The target is UPF0215 protein NEQ431 from Nanoarchaeum equitans: MKKFARFIGIDDGYFVRNVHKKTKLIGAITKHTILDGVLSREITIDGDDVSEKIIDMIKNSNHYYQIRGIILYGITFAGFNIADVELIYKNLGLPIIIVMERPPKDIFYKAIEKYKPNGIELIKKAGPIYKTKTPFGYTYYQVYGIDKDTASNIINNLAIVSKIPEPARVAHMIARGVTKGDSSKPRAGGDSNPGPAG

The starting antibody Fv, numbered sequentially along each chain: VH: QVQLQESGPGLVKPSETLSLTCTVSGGSISDYYVHWVRQAPGKGLEWLGVIYYSGSTDYNTPFTSRLTISVDTSKNQFSLKLSSVTAADTAVYYCARDEYTVTYGSGYTYEGYFDYWGQGTLVTVSS VL: EIVLTQSPDFQSVTPKEKVTITCRASQSIGSYIHWYQQKPDQSPKLLIKYASESFSGIPSRFSGSGSGTDFTLTINSLEAEDAATYYCQQSNYWPYTFGQGTKLEIK

Predicted starting complex, target first:
Amino acid sequence: MKKFARFIGIDDGYFVRNVHKKTKLIGAITKHTILDGVLSREITIDGDDVSEKIIDMIKNSNHYYQIRGIILYGITFAGFNIADVELIYKNLGLPIIIVMERPPKDIFYKAIEKYKPNGIELIKKAGPIYKTKTPFGYTYYQVYGIDKDTASNIINNLAIVSKIPEPARVAHMIARGVTKGDSSKPRAGGDSNPGPAG
Amino acid sequence: QVQLQESGPGLVKPSETLSLTCTVSGGSISDYYVHWVRQAPGKGLEWLGVIYYSGSTDYNTPFTSRLTISVDTSKNQFSLKLSSVTAADTAVYYCARDEYTVTYGSGYTYEGYFDYWGQGTLVTVSS
Amino acid sequence: EIVLTQSPDFQSVTPKEKVTITCRASQSIGSYIHWYQQKPDQSPKLLIKYASESFSGIPSRFSGSGSGTDFTLTINSLEAEDAATYYCQQSNYWPYTFGQGTKLEIK
């Protein structure tokens, strides 16, 4: 376990389907849990470009050779733009951890079959979903190019204010901030529990 | 505050089309999904279907041939049409909000629980 | 489709007692179950989401537990205003389905 390694968290921004054509893709680079850099690209809503944008964003950054792993906030971005973890790993040589607050519903798989059938193979490449207990609840994750126990340790080392590791949490906040103008509030109604630092 | 209000005729003749409107106030319809749920007198709740902002729909299996759910984004309105009705379609009809979530987990875009409901409207199918 | 079976169908209860309502799914639905309260001539009101997460503004006497196929709604100290019908609802599969309901009355 590398306690001071750099990780990049990846998430997309706010969008409205059939109104917006693109949204932001944000990479948040942390040294341990301290923000060290921010990268951005645009991706196509329901498109096929997220994997190439992740590769380009990381490979052309000043941080590439210092990053030790990629933390994806889910496998889908901007709707049904689905990350190809095999392609990303082949091009960057970096282990990938996909984090989720909850496992996908059956409804999600049915929607992919109906609206993005070519995405089924990409989802299969991400492998089984594991869970790990954090001080903030269970985090669900998938791995590529790294074993599940090492990934569990990384998640727990980086989850300091919520069950979502800081790189992905900060990427989410930045993505919403730049696309919706305010990262501070989810929608009205039932929210996920905040982390203990909140 | 977000509010949902069902409206439409309370009496519909057998074999005709039941037509209802759900009007949303206090928020943009692009921020959530509207479902239709009904409750026959003295019976439990039955999910009918959902419409996404895109206009795509998912319907409960028994209704796929009779049900049309649509959206008019310029009026913040959702509509339900149920054709070829019988006495079995007599119920209180609700529209209900499913909260929109863009970026969590596997990329699905709704929570799956109904945090706001309309007050409901009784539709009676009788000659 | 997923059948949700609640137990009991009906219960007459005394104030301040603990009440337990169960919901059993015909196959695993993870933690994708939600609980509603419905009083006569009113719309359902969300109590618990995702099996155990209390919705905003819901009294702490309401709690939920379970995962997979077996779920429980608990009212730890019943109040008179809790007389209502309670429904579980799953959201893991289309179509969404509801349990048949559990009616609570006050003695």

All structures and binding outcomes here come from computation, and none has been measured.

What do heavy Y108F and light N92D do to the starting design?

Result: Predicted binding is far weaker, and neither is kept. Originally, light Asn92 rests against target Lys105 and hydrogen-bonds to the backbone of target Asp106 and Ile107, while heavy Tyr108 grazes target Phe108. The mutant cannot be placed reliably, so its contacts offer no explanation.

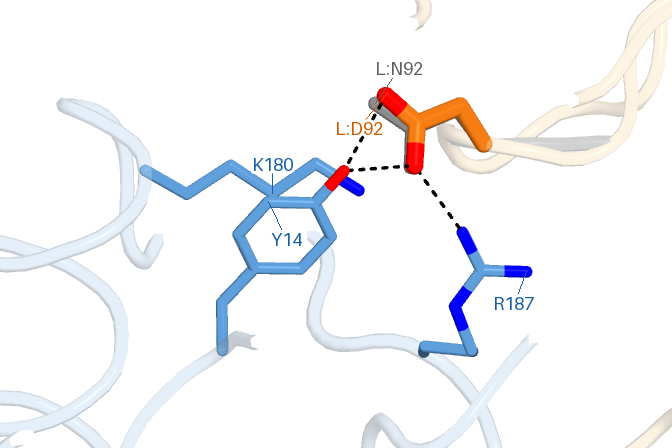
Light N92D near target Tyr14, Lys180 and Arg187, with the old binder overlaid on the new pose (old side chain gray, new orange, target blue). Only one of the repeated predictions is pictured each time, with dashes for its possible hydrogen bonds; the text goes by what most predictions agree on, which may be fewer bonds.

What about heavy Y104W with light N92D and Y93S?

Result: This is expected to reduce affinity greatly, so the starting design stays. Before mutation, heavy Tyr104 lies against target His172, and light Tyr93 against target Asp106. The new pose is again too uncertain to interpret.

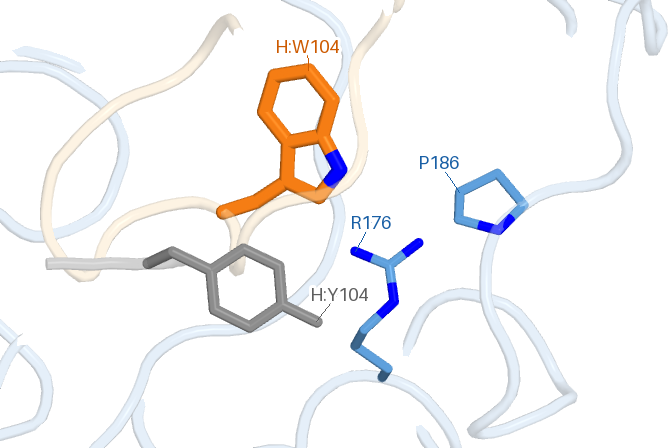
Heavy Y104W near target Arg176 and Pro186, with the old binder overlaid on the new pose.

How do light S31D, N92D and Y93S fare together?

Result: Predicted affinity is about the same, and none is kept. Light Asp31 gains a salt bridge to target Arg102, and light Ser93 a hydrogen bond to target Asp106, but heavy Asp58 loses its bridge to target Lys114. Light Asp92 preserves the backbone bonds, so aspartate appears tolerable there in this combination.

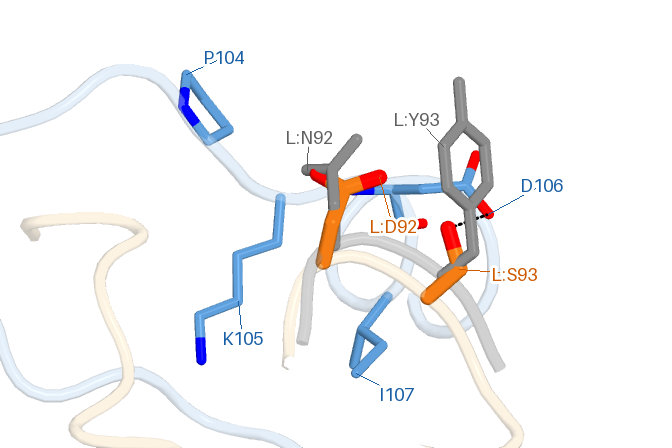
Light N92D and Y93S beside target Pro104, Lys105, Asp106 and Ile107.

What follows from heavy Y100E, V102K, T103E and Y108W in CDR-H3?

Result: They are predicted to strengthen binding, and this mutant becomes the working design. Where valine made only glancing contact, heavy Lys102 forms salt bridges with target Asp11 and Asp12 and lies against Tyr73 and His172. Heavy Glu103 trades threonine's contact with target His172 for bridges to Arg102 and Lys105.

Heavy Trp108 settles against target Phe80 and Ala111, and the backbone bond at heavy position 100 moves from target Arg187 to Lys185. Complementary charges and a larger aromatic surface probably help, though no mutation can be credited alone.

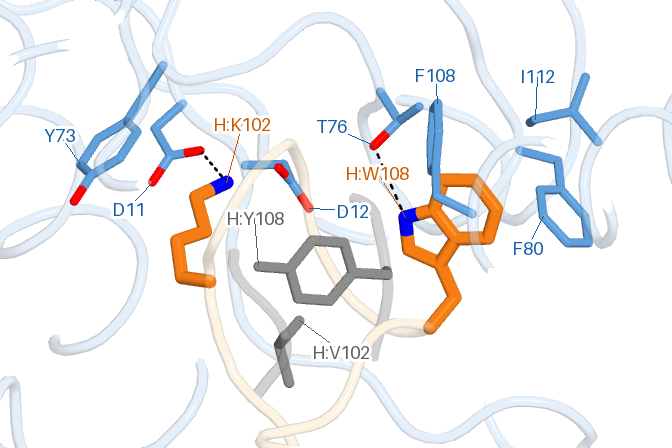
Heavy Y108W and V102K among target Asp11, Asp12, Tyr73, Phe80 and Phe108.

What happens with heavy S54A, R97S, Y104R and T109Y?

Result: Predicted binding hardly changes, and the working design stays. Heavy Tyr104 had nestled among target Ile75, Met100, Pro104 and Phe108, whereas arginine reaches target Asp11 and Asp12. Heavy Tyr109 adds contact with target Phe15, Arg17 and Gly79. Losses may offset these gains, including the bonds from heavy Ser106 to target Asp12 and Thr76.

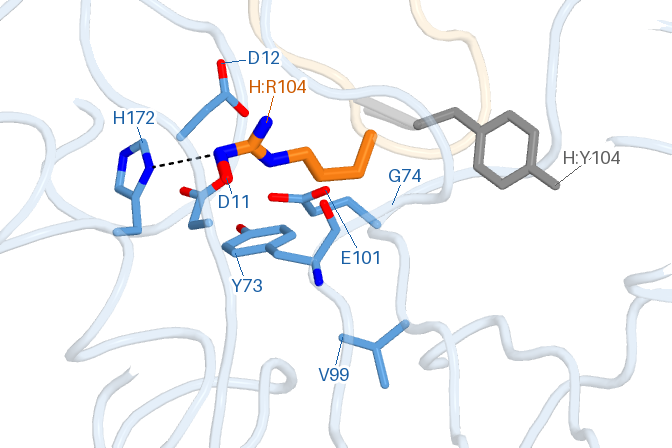
Heavy Y104R among target Asp11, Asp12, Tyr73, Gly74 and His172.

And with heavy S30Y, Y53K, S106W and Y110W?

Result: Predicted affinity is similar, so these are set aside. Heavy Trp106 exchanges serine's hydrogen-bond network for nonpolar contact with target Ile107 and Ala111, perhaps an even trade. Heavy Tyr30 gains a backbone bond to target Lys180, but heavy Lys53 brings a like charge near that lysine, and heavy Trp110 only brushes target Lys105.

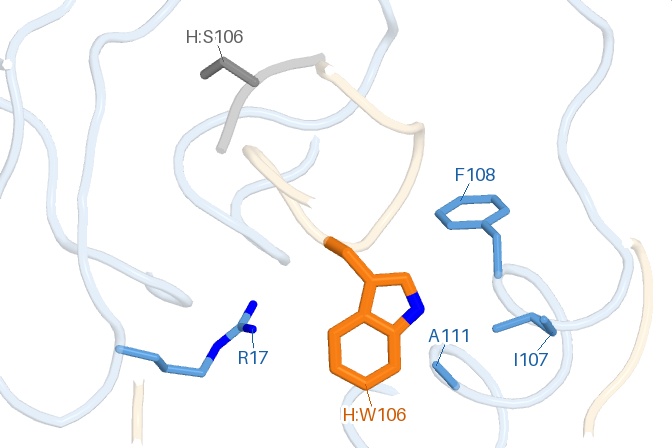
Heavy S106W near target Arg17, Ile107, Phe108 and Ala111, with the old binder overlaid on the new pose.

What do heavy T109I and Y110F do alongside light G30D and Y93S?

Result: They are expected to enhance affinity, and all enter the working design. Heavy Ile109 meets target Phe108, and light Asp30 meets target Pro103, both from positions that lacked steady contact. Heavy Phe110 keeps the backbone bond to target Lys105, which needs no hydroxyl, while light Ser93 loosens contact with target Asp106. The added packing plausibly outweighs the polar contacts lost elsewhere.

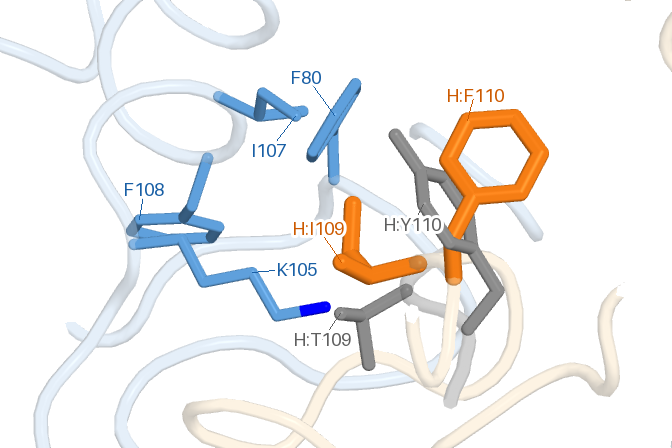
Heavy Y110F and T109I beside target Phe80, Lys105, Ile107 and Phe108.

What if heavy T101Y accompanies the reversion light D30G?

Result: Predicted affinity is lower, and both are dropped. Heavy Tyr101 merely skims target Arg187, where threonine had no steady partner. Light Gly30 gives up target Pro103, and heavy Trp108 leaves target Tyr115 as the pose moves. The extra bulk may disturb the loop's fit.

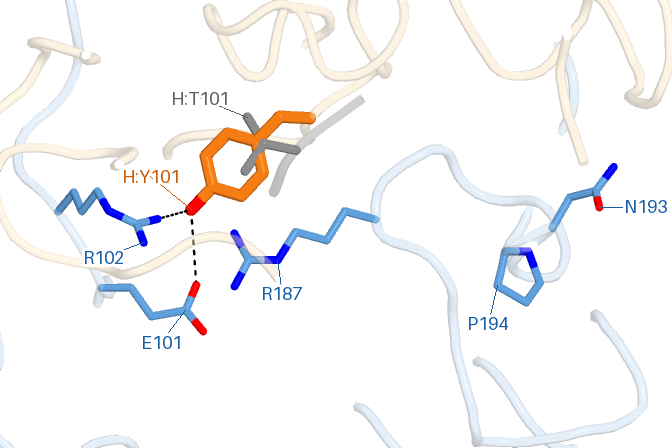
Heavy T101Y near target Glu101, Arg102, Arg187, Asn193 and Pro194.

How does heavy V50Y fare with light Y96F?

Result: The pair is predicted to weaken binding and is not kept. Heavy position 50 has no steady target contact with either residue, and either ring at light position 96 touches target Ile107. The effect may be indirect, since the pose changes and heavy Lys102 loses its bridges to target Asp11 and Asp12.

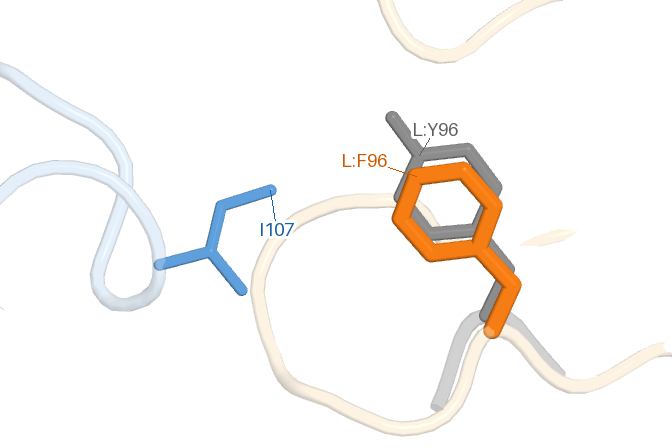
Light Y96F beside target Ile107.

What comes of heavy S54T and Y116S?

Result: Predicted binding is essentially level, and the working design stands. Heavy Thr54 hydrogen-bonds to target Tyr115, whereas serine grazed target Asn18. Heavy position 116 remains without a steady partner. Heavy Lys102 again loses its bridges, so that loss need not lower predicted affinity when other contacts form.

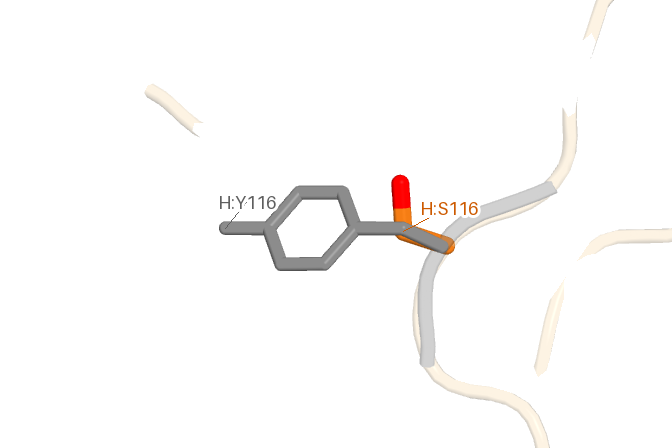
Heavy Y116S, with the old binder overlaid on the new pose and no target residue close enough to draw.

What about heavy I29F with light D30G?

Result: Predicted affinity is about unchanged, and neither is adopted. Heavy position 29 makes no lasting target contact either way. Light Gly30 loses target Pro103 at little apparent cost, which suggests that heavy T101Y was the more harmful part of the earlier pair.

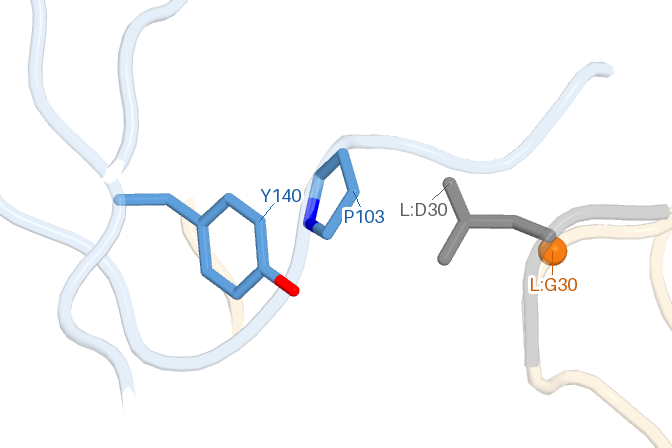
Light D30G near target Pro103 and Tyr140.

How do heavy V50Y, S56D and D58E combine with light D30G?

Result: The mutant is comparable by the score and is not carried forward. Heavy Asp56 hydrogen-bonds to target Tyr115, which serine only brushed, while heavy Glu58 lacks aspartate's bridge to target Lys114. The heavy Lys102 bridges also disappear. New contacts, such as a bond from heavy Tyr52 to target Arg17, may compensate.

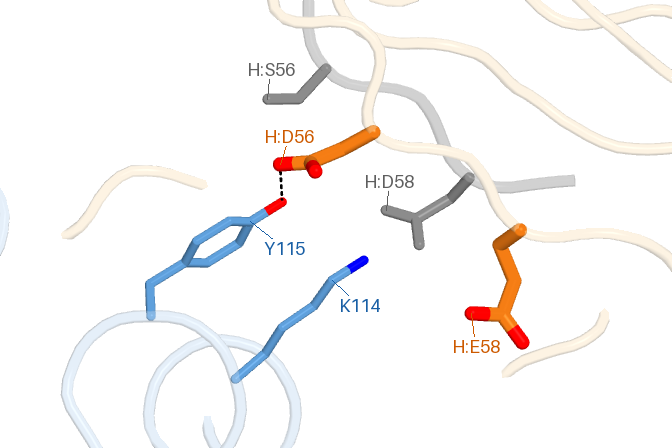
Heavy S56D and D58E beside target Lys114 and Tyr115.

What is the effect of heavy S30T, V50Y, S54T and D58E?

Result: Predicted binding is slightly stronger, making this the working design. Heavy Thr30 sits more firmly against target Val16 than serine did, plausibly through its extra methyl group. Heavy Glu58 retains the bridge to target Lys114 this time, while heavy Tyr50 and Thr54 make little or no contact. Heavy Asp31 also regains a bridge to target Lys180, so the small gain may have several sources.

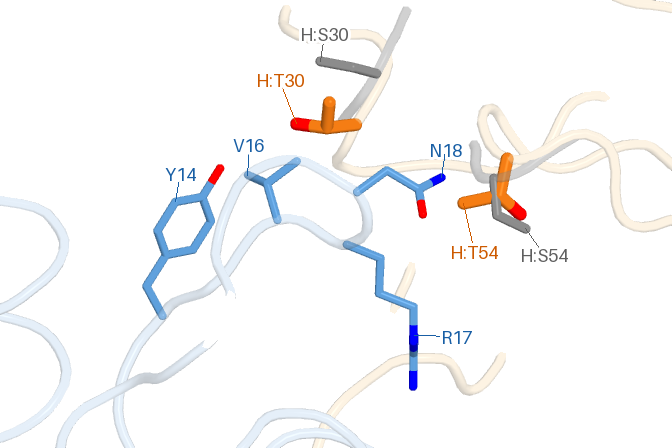
Heavy S30T and S54T near target Tyr14, Val16, Arg17 and Asn18.

What do heavy Y113S and light Y96F change?

Result: Predicted affinity stays much the same, and neither is kept. Heavy position 113 has no steady target partner before or after, although heavy Tyr104 parts from target Ile75 as the pose adjusts. Light Phe96 still rests on target Ile107, suggesting that this contact depends on the ring more than the hydroxyl.

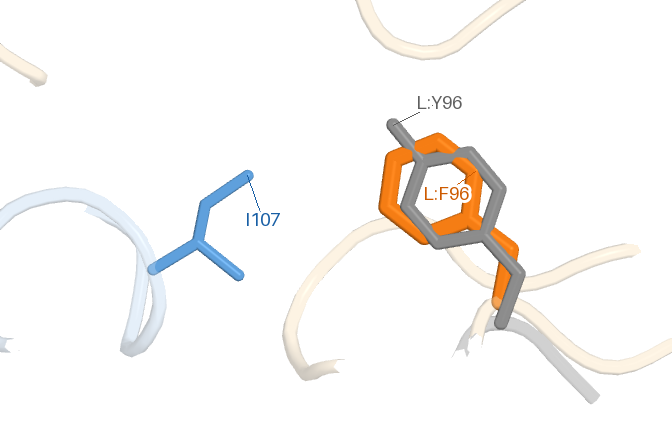
Light Y96F next to target Ile107.

The best design overall carries heavy S30T, V50Y, S54T, D58E, Y100E, V102K, T103E, Y108W, T109I and Y110F, with light G30D and Y93S. Its predicted binding is far stronger than the starting design's.

Its sequence: VH: QVQLQESGPGLVKPSETLSLTCTVSGGSITDYYVHWVRQAPGKGLEWLGYIYYTGSTEYNTPFTSRLTISVDTSKNQFSLKLSSVTAADTAVYYCARDEETKEYGSGWIFEGYFDYWGQGTLVTVSS VL: EIVLTQSPDFQSVTPKEKVTITCRASQSIDSYIHWYQQKPDQSPKLLIKYASESFSGIPSRFSGSGSGTDFTLTINSLEAEDAATYYCQQSNSWPYTFGQGTKLEIK

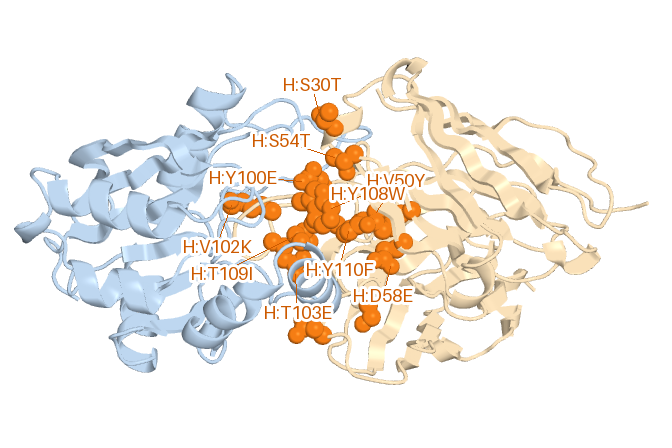
The final complex, with the target pale blue, the binder pale orange and the mutated side chains as orange spheres.

What does this target want from a binder?

The predictions favor a CDR-H3 that matches local charge and covers nonpolar surface, though these features arrived in groups. For charge, that means heavy Lys102 facing target Asp11 and Asp12, and heavy Glu103 facing target Lys105. For packing, it means heavy Tyr104 against target Ile75 and Met100, heavy Trp108 against target Phe80 and Tyr115, and heavy Ile109 against target Phe108. Small, polar heavy Ser106 bonds to the target loop from Thr76 to Gly79.

Around this core, the favored design places acidic heavy Asp31, heavy Glu58 and light Glu53 opposite target Lys180, Lys114 and Arg102, respectively. Light Trp94 and Tyr96 cover target Ile107, while light Asn92 holds the adjoining backbone.

The predictions disfavor light N92D combined with heavy Y108F, or with heavy Y104W and light Y93S. They also disfavor heavy V50Y paired with light Y96F, and probably tyrosine at heavy position 101. Several of these mutations are tolerated in other company, so each combination needs judging as a whole.